Nanobody variants against a STAS/SEC14 domain-containing protein

Target, a STAS/SEC14 domain-containing protein from a Verrucomicrobiota bacterium: MSAILEQHPDRLLLLRLAGELKKSEFDAVQAEFVQKIAGSGPVKLLVLLENFTGWERSEAWGDTDFFFEHRNDFLKIAVVGNPSWGAQVLAFTGAGLRKGPVQMFPETGEAEARAWLAE

Starting nanobody, numbered sequentially along the chain: QVQLVESGGGLVQPGGSLRLSCAASGITYDFYVMGWYRQAPGKQRELVARSSIGNMKTYADSVKGRFTISRDNDKSTVYLQMNSLKPEDTAVYYCNIILYSSVDFRTESSWGQGTQVTVSS

A model of the two together, with the target as the first chain:
């Protein structure tokens, strides 16, 4: 699985992205979010990059609007992973397009990311 | 620092077409995304279309199927082809660029001056 969504206490969602992110698996995460979480109030998102190698090359990515469509559902977004992916993942998650902040943390910074989300 | 120049606006009848372009200069980062927003009188500025990483694009629901965003990376230019225009598309259209630092992960956003699009008979 290249994308897994987990609900945690205190309005925290965990999104695990592993290896090459497949469009079909990201779509399943979106469907799960819509069914279980959207409309229940804003949440904090922790994105964990686990041996992340980027996005599947696919024409299906063309109309990708998840983070824009749900831009008001995320209070804060923290990204933990290899800094070499930081700029692209910030762009993917809509940094600079939304009121809530998006912040990148290094691979060893999950504890710091969780503390930042709790502030 | 970053300058954005929009062009292609004008007055057009309902059902008509316009093509907007926006050329960016002074870009100091290797990674950036561009898009189009619009603001009608008395309304908040809203996203129209955004060209993001790879071939990813985002469109407002109100323009899907009628508007097409495209990008020429060699010219740092983004285009908006607007077909089947409606009176409710009347607005000032703004080009936007978001620059992403790969060093400290700051974001920097810049806006063009805007180009007027008026759809009226």
């Amino acid at each position: 699985m290249s994308a897994i969504l987990e609900q945690h206490p205190d309005r925290l969602l965990l999104l695990r992205l592993a290896g090459e992110l497949k469009k079909s698996e990201f779509d399943a995460v979106q469907a799960e979010f819509v069914q279980k979480i959207a409309g229940s109030g804003p949440v904090k998102l922790l994105v964990l990059l686990e041996n992340f190698t980027g996005w599947e090359r696919s024409e299906a990515w063309g109309d990708t609007d998840f983070f824009f469509e749900h831009r008001n559902d995320f209070l804060k977004i923290a990204v933990v992973g290899n800094p070499s992916w930081g700029a692209q993942v910030l762009a993917f998650t809509g940094a600079g397009l939304r009121k809530g902040p998006v912040q990148m943390f290094p691979e060893t910074g999950e504890a710091e990311a969780r503390a930042w989300l709790a502030e | 620092q970053v300058q954005l120049v929009e062009s292609g606006g004008g007055l057009v009848q309902p059902g008509g077409s316009l093509r907007l372009s926006c050329a960016a200069s002074g870009i100091t980062y290797d990674f950036y995304v561009m898009g189009w927003y619009r603001q009608a009188p008395g309304k908040q500025r809203e996203l129209v279309a955004r060209s993001s990483i790879g071939n990813m694009k985002t469109y407002a629901d109100s323009v899907k199927g009628r508007f097409t965003i495209s990008r020429d990376n060699d010219k740092s230019t983004v285009y908006l082809q607007m077909n089947s225009l409606k009176p409710e598309d009347t607005a000032v259209y703004y080009c936007n660029i978001i620059l992403y630092s790969s060093v400290d992960f700051r974001t920097e956003s810049s806006w063009g001056q805007g180009t007027q699009v008026t759809v009226s008979s």

None of these binders was made or assayed; all structures and effects on binding are predictions.

M56F/F105I seemed to diminish predicted affinity sharply. In the starting binder, CDR2 residue M56 lay against target W55, W61, T64 and F92, while CDR3 residue F105 covered target P83, G86, L90 and M104. The variant could not be placed reliably on the target. A rigid ring may have fitted worse than flexible methionine, but the two mutations' effects could not be separated.

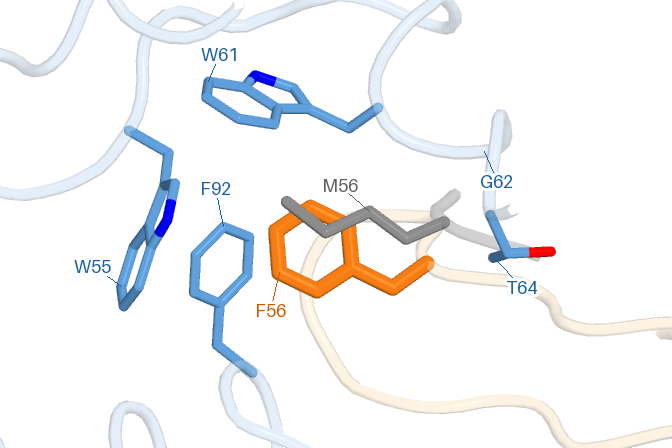
M56F beside target W55, W61, T64 and F92, with the old side chain gray, the new one orange and target residues blue. Throughout, dashed lines are the polar contacts of just the one model drawn; the text follows the consensus of the predictions, so the two can differ.

With T58I in place, the binder was predicted to fall far short of the starting design, still the current lead. T58 in CDR2 had hydrogen-bonded to the backbone of target T64 and touched D65 and F68. Isoleucine adds bulk and lacks the hydroxyl, but no dependable complex emerged to show which mattered.

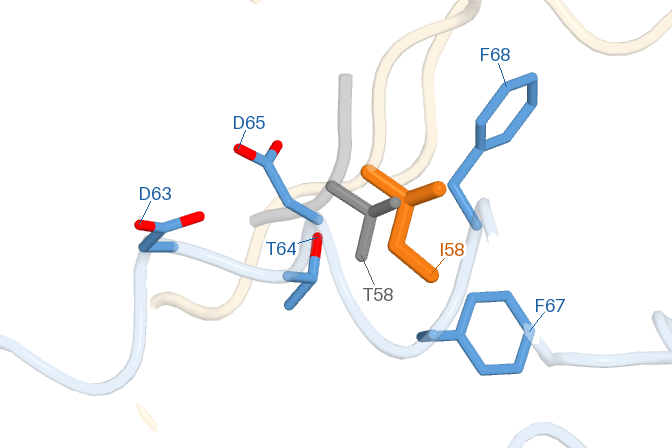
T58I with target T64, D65 and F68.

The predicted effect of T58P/F105L was weaker binding than the current lead. P58 retained target F68 but lost D65 and the bond to T64, and the smaller L105 reached target G86 and M104 but no longer P83 or L90. Binder N55 also lost its bond to target S58, and binder M56 left target W55 and W61. Both loops thus appeared to have loosened.

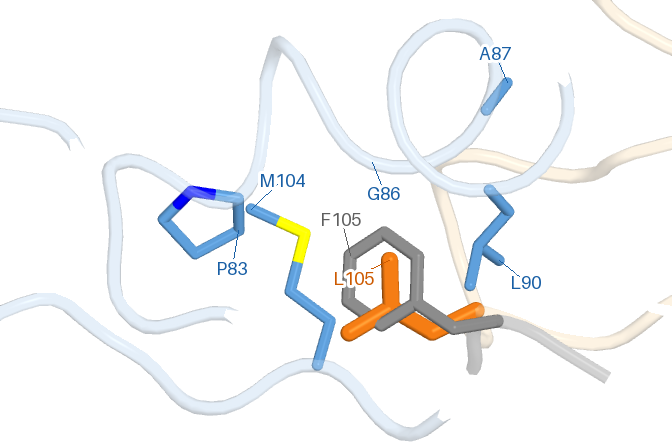
F105L with target P83, G86, L90 and M104.

Upon S102N, the modelled complex formed more readily. Serine at this CDR3 position had only grazed target A87. Asparagine rested against target S84 and hydrogen-bonded to the backbone of S84, G86 and A87, near the start of a helix. Its longer amide side chain probably reached backbone groups that serine could not, outweighing the loss of binder T58's bond to target T64. This variant became the current lead.

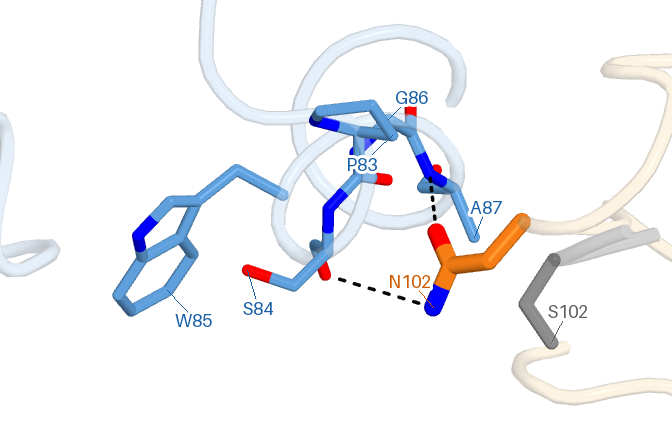
S102N with target S84, G86 and A87.

D30Q/T58V seemed to cut predicted affinity severely and left the binding mode uncertain. D30 in CDR1 had made no lasting contact, whereas T58 had lain against target D65 and F68. Valine, like isoleucine, is nonpolar and branched next to the backbone, which made position 58 the likelier cause, though D30Q could not be cleared.

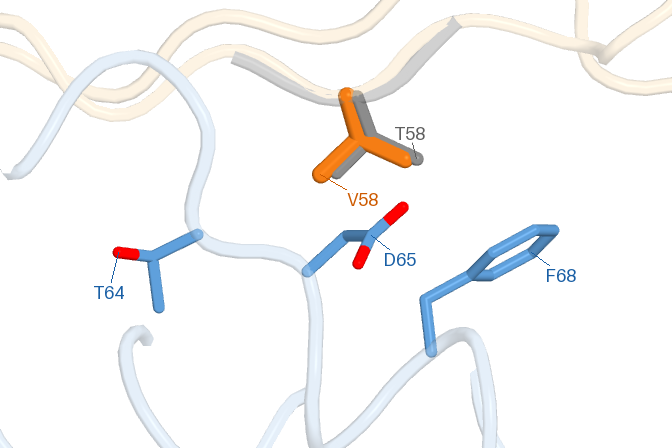
T58V laid onto the earlier design's pose, with target T64, D65 and F68.

With F31L/T107Y in place, the binder was predicted to underperform the current lead. F31 in CDR1 had spanned target A87, Q88 and A91; leucine kept only Q88. In CDR3, T107 had just brushed target A95 and G96, while tyrosine lay against these and L90 and bonded to the backbone of target V102. However, binder N55 lost its bonds to target S58 and E59 and its contact with W61, so gains in CDR3 apparently failed to cover losses elsewhere.

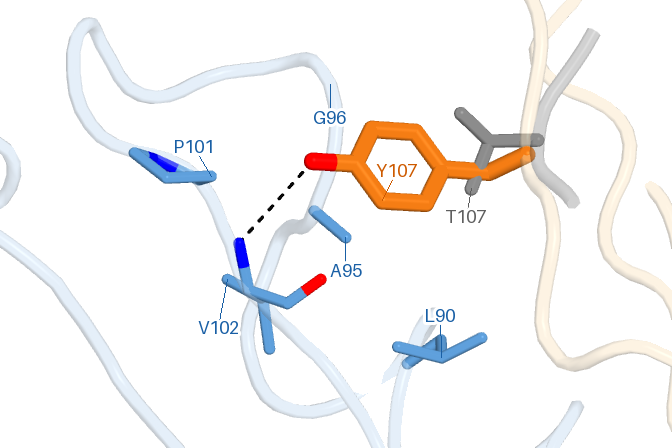
T107Y with target L90, A95, G96 and V102.

The computed effect of D30E/I98P was a large drop in binding, with no trustworthy placement. D30 had no stable partner, but I98 in CDR3 had touched L97 in a target loop. Proline removes a backbone hydrogen-bond donor and may have distorted the base of CDR3, although it was not tried alone.

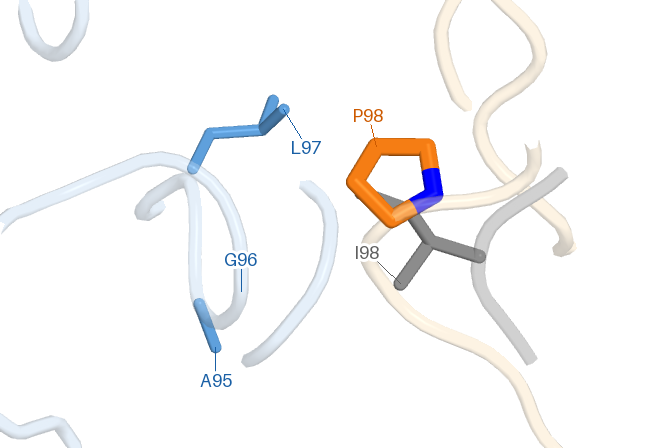
I98P laid onto the earlier design's pose, with target A95, G96 and L97.

Upon F31D/N102S, the modelled complex formed far less readily, and its geometry was unresolved. The variant replaced the ring lying over target A87, Q88 and A91 with a charge, and removed the asparagine bonded to the backbone of target S84, G86 and A87. Undoing S102N probably contributed, but the paired change did not reveal each mutation's share.

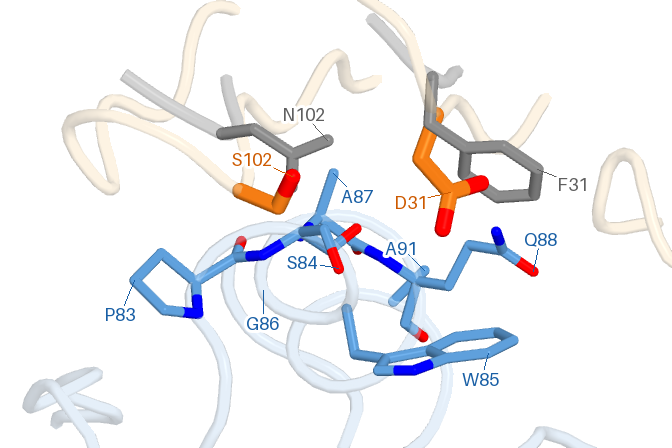
N102S and F31D laid onto the earlier design's pose, with target S84, G86, A87, Q88 and A91.

K57Y/F105M seemed to lower predicted affinity greatly. K57 in CDR2 had formed a backbone-to-backbone hydrogen bond with target G62, whereas Y57 only skimmed G62, D63 and T64. Since that bond did not involve the side chain, its loss suggested a shifted loop, as did binder N55 leaving target W61. M105 kept target P83 and G86 but lost M104.

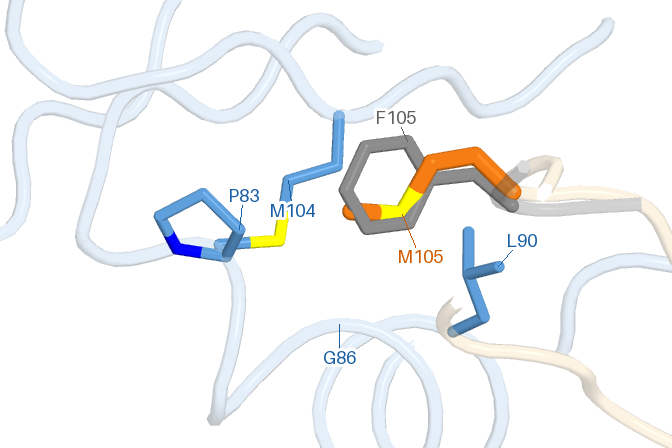
F105M with target P83, G86 and M104.

With G54L/V103I in place, the binder was predicted to outbind the current lead. G54 in CDR2 had made no steady contact, but leucine nestled against target W55, W61 and F92, an aromatic cluster well suited to a nonpolar side chain. Position 103 in CDR3 stayed clear of the target, so G54L was the likelier source of the gain, though it was not isolated. Binder M56 gained target F67, binder T58 bonded to target T64, and binder F105 met the target's own F105. Binder L47 lost target F68, and binder N55 lost its bonds to target S58 and E59. Both mutations joined S102N in the current lead.

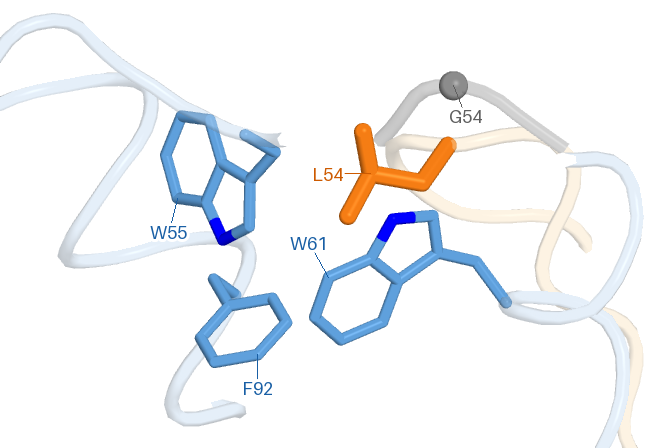
G54L with target W55, W61 and F92.

The predicted effect of Y100F/S101Y, both in CDR3, was much weaker binding. Y100 had lain along target A87, L90, A91 and A95 and hydrogen-bonded to the A95 backbone. Phenylalanine, lacking the hydroxyl, lost A95 entirely, while Y101 merely grazed target A87, as serine had. Binder I98 also left target L97. New contacts from the binder framework, L47 with target L97 and a K64 salt bridge to target D65, evidently did not compensate.

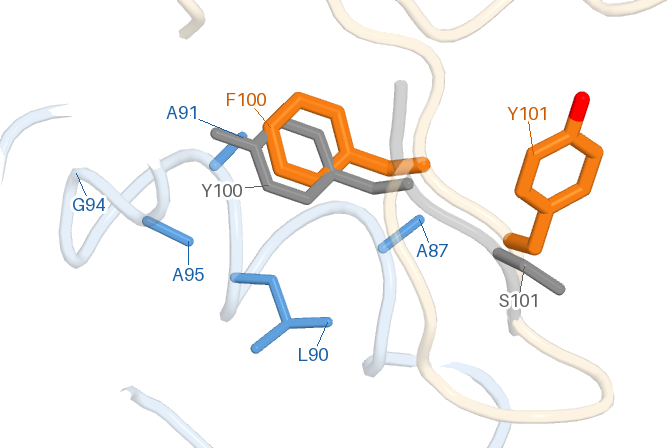
Y100F and S101Y with target A87, L90, A91 and A95.

Upon F31D alone, the modelled complex formed about as readily as the current lead's. Aspartate kept target A87 but gave up Q88 and A91. Binder L47 regained target F68, binder T58 switched its bond from target T64 to D65, and binder M56 lost target W61 and F67. The ring at 31 thus looked dispensable in this background, though the mutation was not kept.

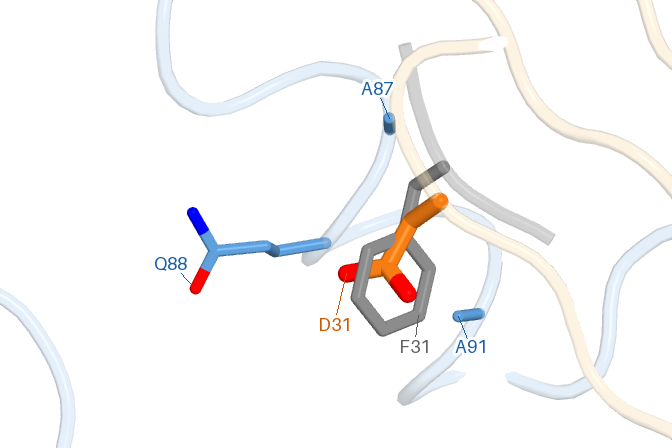
F31D with target A87, Q88 and A91.

L54V/S101V seemed to diminish predicted affinity steeply, and no credible complex was found. L54 had reached target W55, W61 and F92, while S101 had only brushed target A87. Valine may have been too short for the aromatic cluster, but the earlier lead had docked with glycine there, so awkward branching or S101V could also have been responsible.

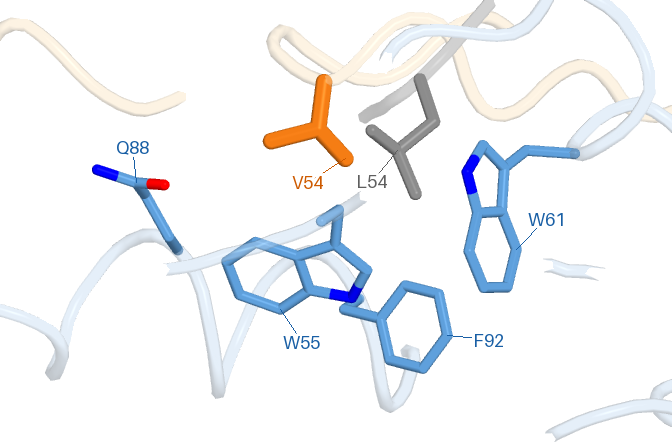
L54V with target W55, W61 and F92.

With Y100H in place, the binder was predicted to trail the current lead. Histidine still touched target A87, L90, A91 and A95 but made no hydrogen bond to the A95 backbone. Phenylalanine had also lacked that bond, suggesting that this site rewarded both a ring and the reach of tyrosine's hydroxyl.

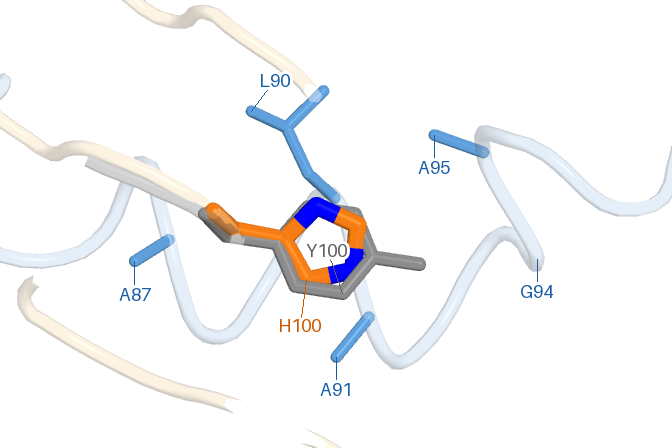
Y100H with target A87, L90, A91 and A95.

The computed effect of T58I/S101L was a large loss of binding. I58 traded threonine's bond to target T64 for contact with F67 and F68, and L101 lacked even serine's slight touch on target A87. Binder M56 lost target F67, binder I98 lost target L97, and binder Y100 lost its bond to target A95. The added nonpolar contact may have come at the cost of seating CDR3.

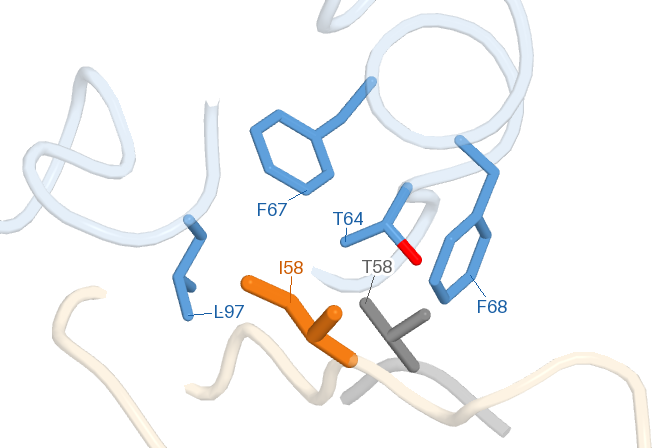
T58I with target T64, F67 and F68.

Upon R50M, the modelled complex formed about as readily as before. Methionine at this CDR2 position touched target L97 just as arginine had, suggesting that the charge was unnecessary. Binder K64 gained a salt bridge to target D65 and binder T107 settled against target A95, while binder M56 lost target F67. The current lead was unchanged.

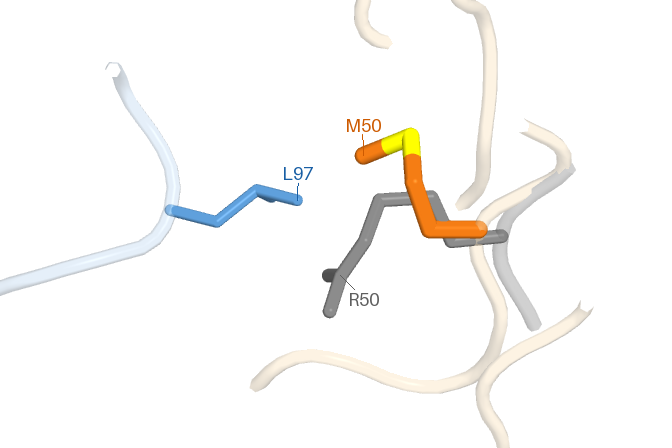
R50M with target L97.

R50I/T58H seemed to enhance predicted affinity. I50 kept target L97 and added F68. H58 gave up the bond to target T64 and also met F68, as did binder L47, while binder M56 lost target F67. Enclosing this helix-borne phenylalanine plausibly explained the gain, though neither mutation was tried alone. The T64 bond was evidently not essential, so earlier losses at 58 may have reflected side-chain shape. Both mutations were kept.

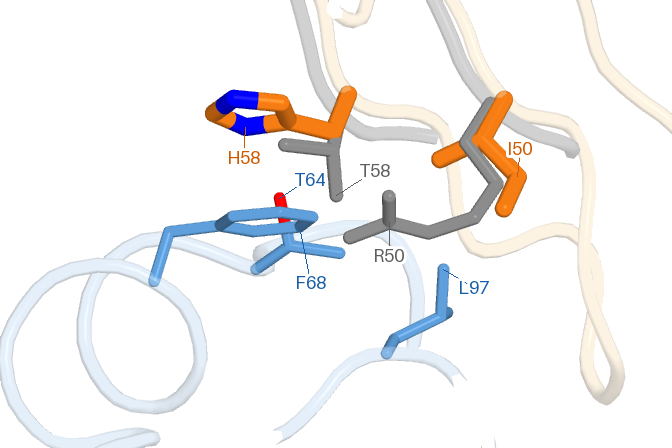
T58H and R50I with target T64, F68 and L97.

The best design overall carried R50I/G54L/T58H/S102N/V103I and was predicted to bind far better than the start, with a confidently modelled interface.

Final nanobody: QVQLVESGGGLVQPGGSLRLSCAASGITYDFYVMGWYRQAPGKQRELVAISSILNMKHYADSVKGRFTISRDNDKSTVYLQMNSLKPEDTAVYYCNIILYSNIDFRTESSWGQGTQVTVSS

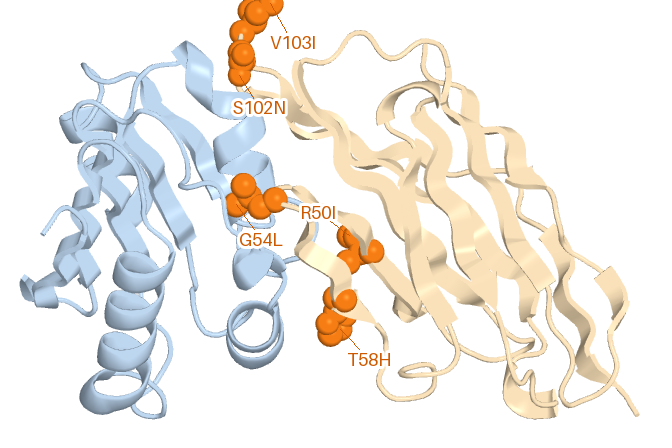
The final complex, with the target pale blue, the binder pale orange and side chains that differ from the start as orange spheres.

The predictions favored nonpolar coverage of two target patches. Binder I53, L54 and M56 covered the aromatic cluster of target W55, W61 and F92. Binder L47, I50 and H58 surrounded target F68, with I50 and I98 against target L97. In CDR3, the predictions favored polar groups able to reach the target backbone: tyrosine at 100 for target A95, and asparagine at 102 for target S84, G86 and A87. Phenylalanine at binder 105, against target P83, G86, M104 and F105, was never bettered. Binder position 31 tolerated aspartate in the later background, and 50 did not need a charge.

The clearest changes to avoid were isoleucine at binder 58 and histidine at 100. On weaker evidence from paired mutations, the predictions also disfavored valine or proline at 58, valine at 54, aromatics at 56 or 57, proline at 98, phenylalanine at 100, larger side chains at 101 and aliphatic replacements at 105.